Substitutions in a minibinder against a FlgN family protein

The target was a FlgN family protein from Thermanaerovibrio.

Target sequence: MRADPDALKSRVEGLIDQEMAIYSALGGLIDREAQCVSDRDMEGLMEVLKEKQSYISRQEELLDLWREVAVSLGVSGGRESSAFWAAISSKVGERGFNDLVLKVNQVRQMAASLLDREREVQGELESHLSELRAKLIQMRNGRQVIRGYGG

Starting binder sequence: MSLYKFLKKLLSNIPSEENSDFKFKGSYELLKKFIEVAIEIYEELIEEYGIDEEKADEVLKKII

Predicted complex (target, then binder):
């Protein structure tokens, strides 16, 4: 059933291509997220976060499909394991494996970039939160003085 | 429409913790906390500083 090298290569390429499309869409959403945070657009930020969750759910569905490939190869580890990729190489040959490596490296670079960009956006939002909390603390300190005099 | 009422409505629309997507949970949590602190500031202006609603709304807009 899964002995055809060309079918396996095409299946793996399809999964990688779908994941790249998801990561490309998430990149655009993170750009919008950054803009919403910079503009203090809370409603827009909620809309972006909702869209991001939809794409993450699709990516999680792809992980199930990757697990199916691992099962079909008789490998207990996932796509992050060397055993998985050794099994792929054994089935599709050196040329087929080299073709896949180029795409896998691209996907890995996209994922790393997304995580870095998301951390930057969350850092800015966290900074805005710290500033607002400082204002509240200052207001409460003034209130403590007023309360100390009784009313 | 007052900023206070807008923020209260926006807070009610934030998904609850039982959502299973963990990787972007941090951004929802940060937004929720920001809105909660903004509401606390408004309520402090009214309840403890005695500022009227229109003035408190104006102050809040400048802060956030």
């Amino acid at each position: 059933m899964r002995a055809d090298p060309d079918a396996l290569k095409s299946r793996v390429e399809g999964l990688i291509d779908q994941e790249m499309a998801i990561y490309s869409a998430l990149g655009g959403l993170i750009d919008r997220e950054a803009q919403c945070v910079s503009d203090r657009d809370m409603e827009g930020l909620m809309e972006v976060l909702k869209e991001k969750q939809s794409y993450i759910s699709r990516q999680e569905e792809l992980l199930d499909l990757w697990r199916e490939v691992a099962v079909s190869l008789g490998v207990s580890g996932g796509r992050e394991s060397s055993a998985f990729w050794a099994a792929i190489s054994s089935k599709v040959g050196e040329r087929g494996f080299n073709d896949l490596v180029l795409k896998v490296n691209q996907v890995r670079q996209m994922a790393a970039s997304l995580l870095d960009r998301e951390r930057e956006v969350q850092g800015e939002l966290e900074s805005h939160l710290s500033e607002l909390r400082a204002k509240l603390i200052q207001m409460r300190n003034g209130r403590q003085v007023i309360r100390g005099y009784g009313g | 429409m007052s900023l206070y009422k807008f923020l209260k409505k926006l807070l009610s629309n934030i998904p609850s913790e039982e959502n299973s997507d963990f990787k972007f949970k941090g951004s929802y949590e940060l937004l929720k906390k920001f809105i909660e602190v903004a509401i606390e500031i408004y309520e402090e202006l009214i309840e403890e500083y005695g500022i009227d609603e229109e003035k408190a709304d104006e102050v809040l807009k400048k802060i956030i």

The structures and changes in binding described here are computed predictions, not measurements.

The first mutant combined L10F, I35R, E44R and I64L. Binder L10 had rested against target M42, E43 and M46, while I35 grazed M42. Binder E44 had touched target M139 and formed salt bridges with R140 and R143, and binder I64 had contacted target L132 and made a backbone hydrogen bond to R40. The mutant was far less likely to bind, by the model, and no reliable complex emerged. An arginine facing two target arginines may have been repelled, but any of the substitutions could have contributed. The starting binder remained the parent sequence, the best design so far.

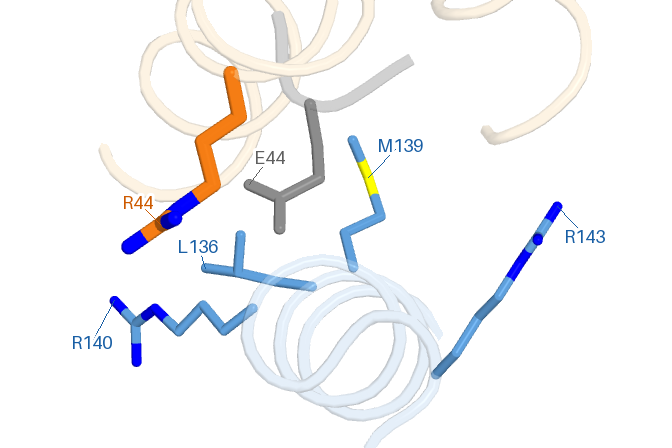
Binder substitution E44R near target L136, M139, R140 and R143, with the old side chain in gray, the new one in orange and target residues in blue. Here and below, any dashes link polar atoms that lie close in one sampled model; a bond that most other predictions lack is treated as absent in the text.

V37E changed a valine in the binder's second helix that lay against target L132, R133 and L136. Predicted affinity fell, and the valine was kept. The glutamate formed a salt bridge with R133 and touched L129 and L132, but it lost L136, and binder I64 lost target L132. Placing a charge among leucines probably cost more than the salt bridge returned.

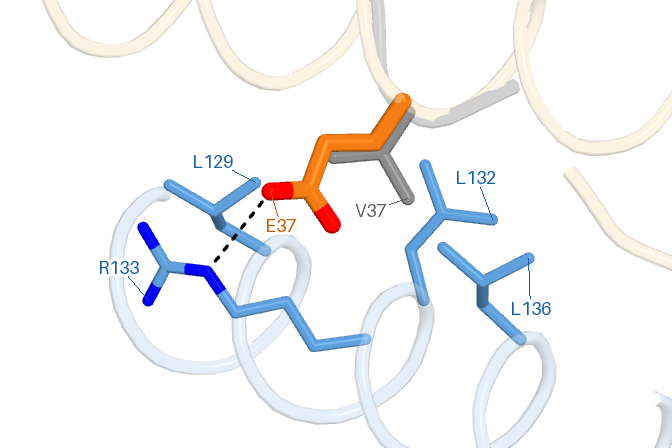
V37E beside target L129, L132, R133 and L136.

K23L replaced a binder loop lysine that had no lasting contact with the target. The modelled interaction was essentially unchanged, so the parent sequence stood. The leucine reached target L115 and E118, and its backbone hydrogen-bonded to Q122, yet these contacts brought no clear benefit.

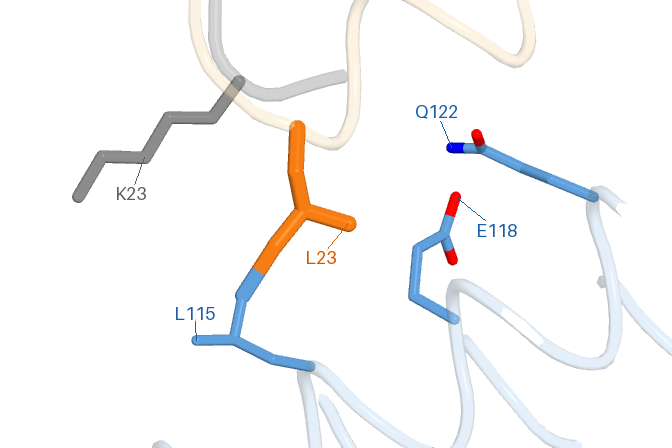
K23L with target L115, E118 and Q122.

The next mutant paired K23L with I14M, at a binder loop position touching target M46. The calculation favored this pair, and it became the parent sequence. M14 still touched M46, but the loop's other contacts rearranged. Binder L23 met target E118 and made a backbone hydrogen bond to K52, binder F22 settled against target E118 and R119, and binder N19 reached target I56. Binder F24 left target K52, I56 and E118. Since K23L alone had been neutral, the methionine seemed to matter, by itself or with the leucine, perhaps by letting the loop sit differently.

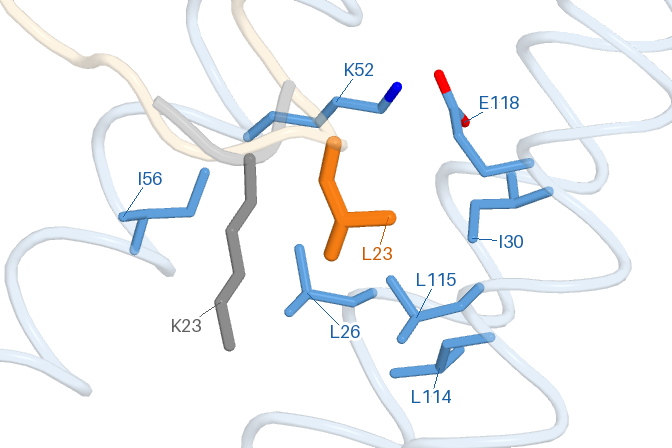
K23L among target L26, I30, K52, I56, L114, L115 and E118, with the old binder laid onto the new pose.

K33E reversed the charge of a second-helix lysine that touched target L129 and lay close to the positive R133. Predicted affinity stayed about level, and the substitution was not retained. The glutamate kept L129 and formed a salt bridge with R133, while binder E44 and Y49 gained polar contacts with target R143. An exposed ion pair may have added little because water competes for both charges.

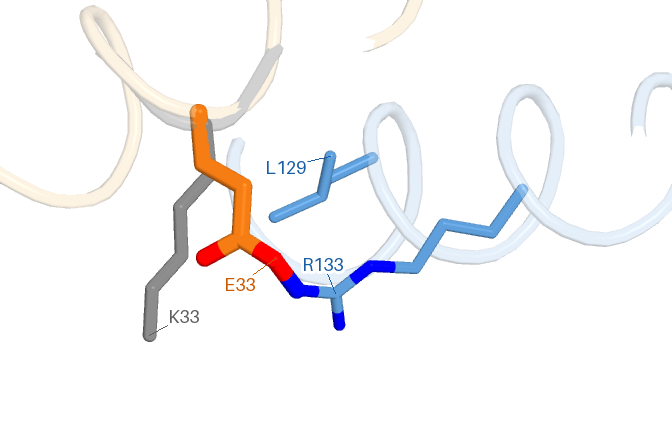
K33E next to target L129 and R133.

K33E was then combined with E48S, which removed a binder glutamate paired with target R143. The calculation found little difference, and the parent sequence was kept. Binder E33 again paired with target R133, whereas the serine made no steady contact. With K33E neutral alone, this suggested that the salt bridge from position 48 was dispensable here.

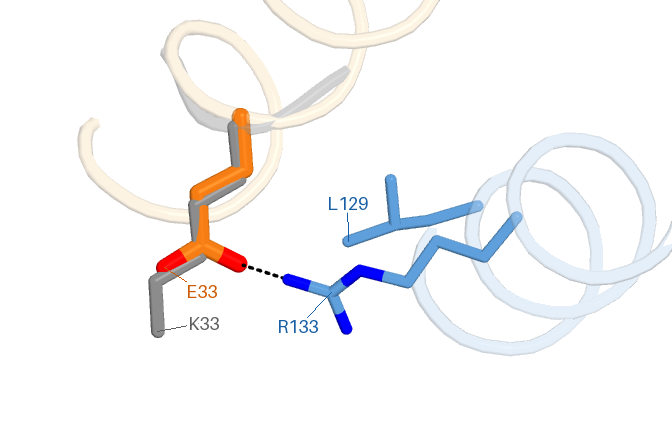
K33E, from the mutant also carrying E48S, with target L129 and R133.

D21N removed the charge from a binder loop aspartate resting on target I56. The modelled interaction became stronger, and D21N entered the parent sequence. The asparagine still touched I56, and binder N19 lost its contact there, so the contacts did not explain the gain. A neutral amide may be easier to place against a hydrocarbon side chain. The aspartate had also been near target E60 in the starting complex, so relief of repulsion was another possibility.

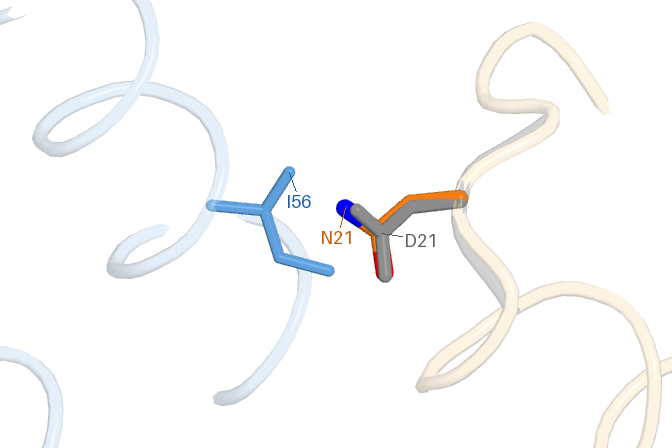
D21N against target I56.

F24L and E44D were tested together. Binder F24 now lay on target L49 and Q53, while binder E44 touched target M139 and paired with R140. Predicted binding hardly moved, and neither was adopted. The leucine kept both contacts and added K52 and I56. The shorter aspartate held its salt bridge but lost M139, and binder L10 lost target M46. Either both substitutions were tolerated or their effects cancelled.

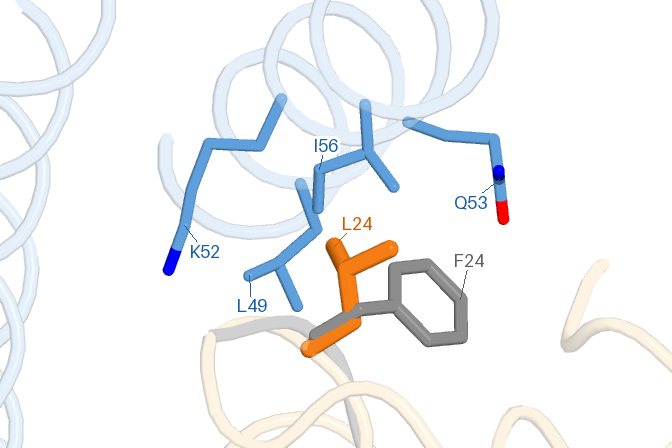
F24L with target L49, K52, Q53 and I56.

Another mutant carried L10E, N21Y, F22L and I41T. Binder L10 had touched target M42 and M46, and N21 had touched I56. Binder F22 had lain across target L115, E118, R119 and Q122, and binder I41 against target L132, L136 and M139. The calculation strongly disfavored this combination, which gave no dependable pose and was dropped. A charge among methionines and a small polar residue among leucines were both plausible causes, though neither was isolated.

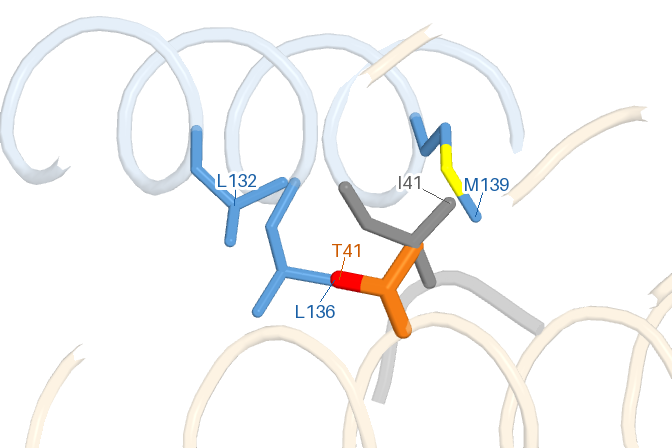
I41T near target L132, L136 and M139.

F24V and L30Q altered the binder phenylalanine on target L49 and Q53 and the binder leucine on target Q122, L125 and E126. By the model, this mutant was about as likely to bind as the parent sequence, which was retained. The valine contacted K52 and I56 instead, and the glutamine kept L125 and E126. Both sites had partly polar surroundings, which may explain their tolerance.

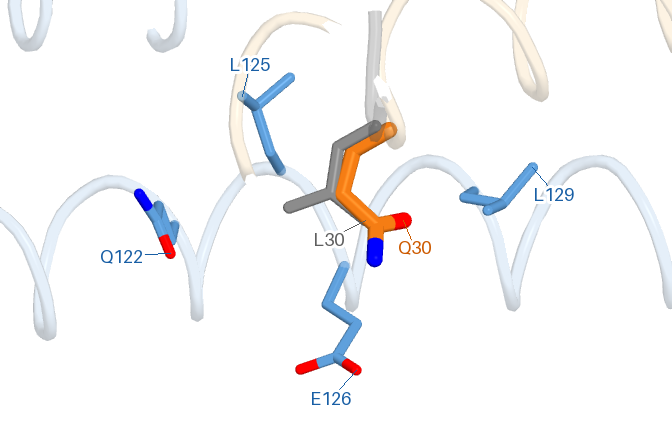
L30Q beside target Q122, L125, E126 and L129.

G26A, L31I, A38V and I63D came next. Binder G26 and A38 had only brushed target Q122 and L132, respectively. Binder L31 had nestled against target M42, L45 and M46, and binder I63 against target K135. Predicted affinity fell sharply, and the set was discarded. Positions 26 and 38 remained marginal contacts, and D63 gained a salt bridge with target K135 and a backbone hydrogen bond to R40. I31 touched target L45 and L49 but neither methionine. Isoleucine branches closer to the backbone than leucine and may have fitted poorly, although the other substitutions could also have strained the binder.

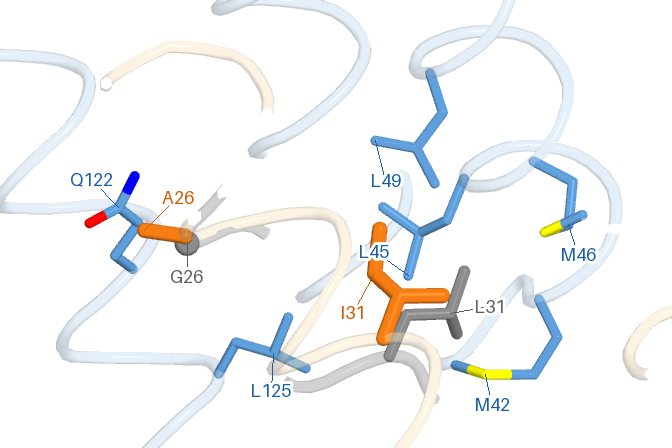
L31I and G26A with target M42, L45, M46, L49, Q122 and L125.

F34M and V37L changed neighboring turns of the binder's second helix. F34 had contacted target M42, H128, L129 and L132, and V37 had contacted L132 and R133. The modelled interaction weakened, so both original residues stayed. The methionine added target L125 and the leucine added L136, while binder L7 lost target M42. A longer list of neighbors need not mean a closer fit: the rigid ring may have filled its site better, or leucine may have crowded position 37.

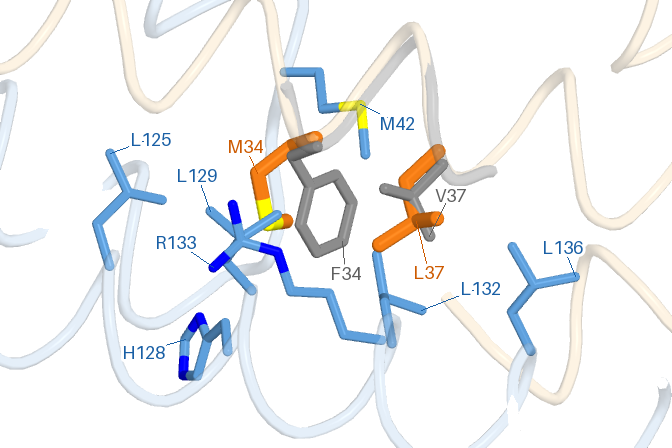
F34M and V37L among target M42, L125, H128, L129, L132, R133 and L136.

L23M replaced the binder leucine that touched target L115 and E118 and hydrogen-bonded through its backbone to K52. This single substitution made binding much less likely, by the model, and was rejected. The methionine touched L114 and L115 but lost E118 and the hydrogen bond. Binder N21 also lost target I56, and binder F22 lost target E118 and R119. Position 23 therefore appeared to influence how the surrounding loop was seated, and hydrophobicity alone was not enough.

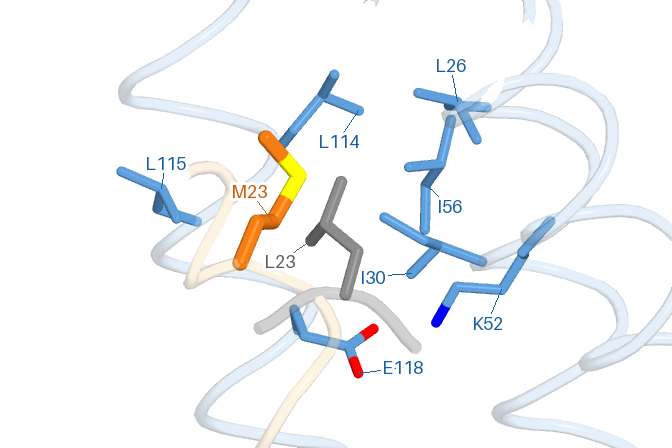
L23M with target L26, I30, K52, I56, L114, L115 and E118.

L23F changed the same leucine and was paired with E40D, at a binder glutamate that touched target L136 and formed a salt bridge with R140. The calculation showed no clear preference, leaving the parent sequence in place. The phenylalanine preserved the leucine's contacts, including the hydrogen bond to K52, and also reached target I30 and L114. The aspartate lost its salt bridge. Unlike methionine, the ring seemed to hold the loop largely in place, though a gain there could have masked a loss at position 40.

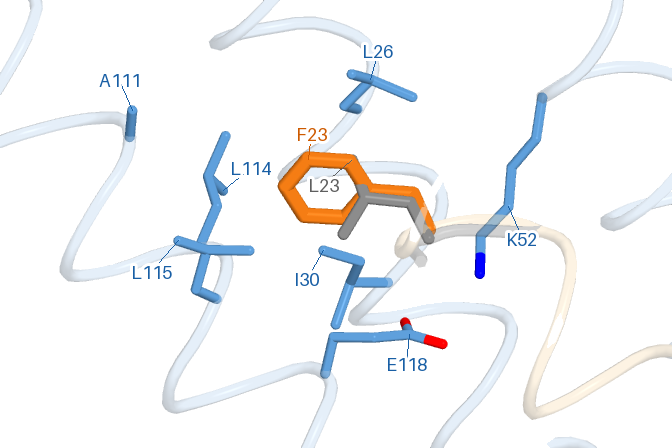
L23F with target L26, I30, K52, A111, L114, L115 and E118.

F24Y, K33E, V37T and V59I were introduced together. Binder F24 had touched target L49 and Q53, K33 had lain by target L129 and R133, and V37 had touched target L132 and R133. Binder V59, in the third helix, had no steady target contact. Predicted affinity rose, and all four passed into the parent sequence. Y24 and T37 kept their predecessors' contacts, E33 paired with target R133, and I59 remained off the interface. Binder P15 newly touched target K50. Threonine retains the shape of valine, which may have suited a site where glutamate had been disfavored, but the gain could not be assigned to any one substitution.

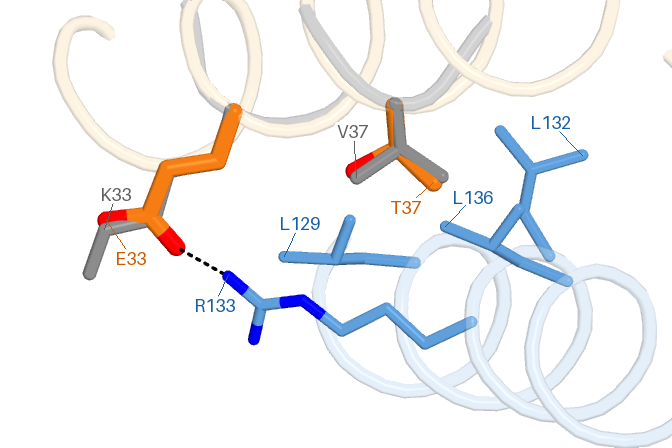
V37T and K33E with target L129, L132, R133 and L136.

Y28W, L30T, T37W and I64W formed the next mutant. Binder Y28 had rested on target L49, L30 on target Q122, L125 and E126, and T37 on target L132 and R133. Binder I64 had made a backbone hydrogen bond to target R40. The mutant was heavily disfavored by the calculation, with no trustworthy bound structure, and was set aside. The bulky tryptophans may have prevented close approach, although their effects could not be separated from that of L30T.

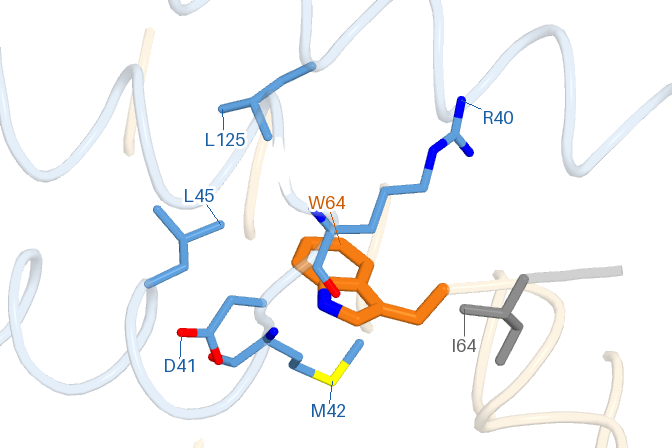
I64W near target R40, D41, M42, L45 and L125.

N19H, L23K, I41K and E48Q were then combined. Binder N19 had grazed target Q53 and I56, and binder L23 had contacted target K52, L115 and E118. Binder I41 had sat against target L132, L136 and M139, while binder E48 had paired with target R143 and R147. The modelled interaction became much weaker, and the parent sequence was kept. The binder shifted on the target, with H19, K23 and Q48 making no lasting contacts. K41 lost target L132, and binder L10 lost target E43 and M46. Lysines at two hydrophobic contact sites probably contributed, particularly as the target was already positive near position 41.

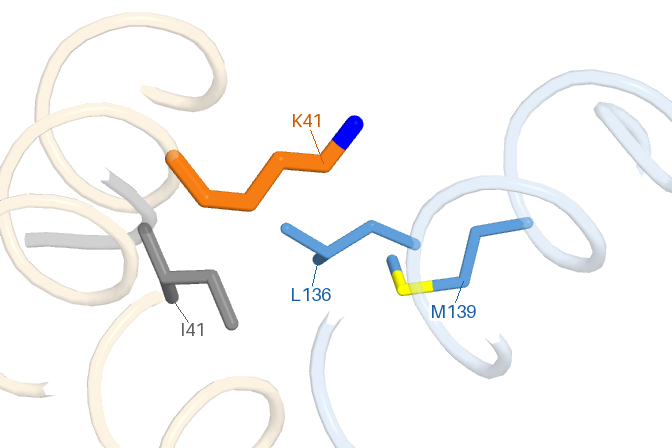
I41K with target L136 and M139, the old binder laid onto the new pose.

The best design carried I14M, D21N, K23L, F24Y, K33E, V37T and V59I. Its modelled interface was confident, and it was predicted to bind far more strongly than the starting binder.

Final binder sequence: MSLYKFLKKLLSNMPSEENSNFLYKGSYELLKEFIETAIEIYEELIEEYGIDEEKADEILKKII

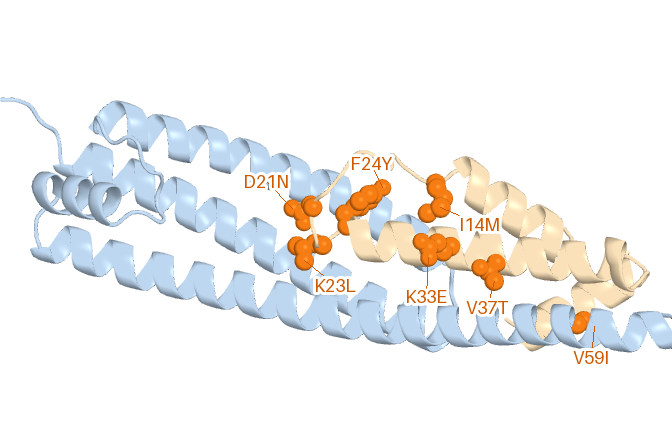
The whole final complex, with the target in pale blue, the binder in pale orange and side chains differing from the start as orange spheres.

Overall, the predictions favored hydrophobic binder residues against two target patches: L7, L10, M14 and L31 around target M42 and M46, and F34 and I41 along target L129, L132, L136 and M139. Support for most of these came from contacts and combined substitutions. Position 37 did best with a small, branched, uncharged side chain. In the binder loop, the calculation favored neutral asparagine at 21 and leucine at 23, alongside M14 and with F22 lying on the target. Phenylalanine appeared acceptable at 23, and position 24 tolerated several sizes.

Acidic binder residues at 33, 40, 44 and 48 complemented target R133, R140, R143 and R147, although individual salt bridges seemed to add little predicted affinity. The predictions argued most directly against methionine at 23 and glutamate at 37. Less directly, they argued against charges at hydrophobic contacts, positive residues facing the target's arginines, and several bulky substitutions at once.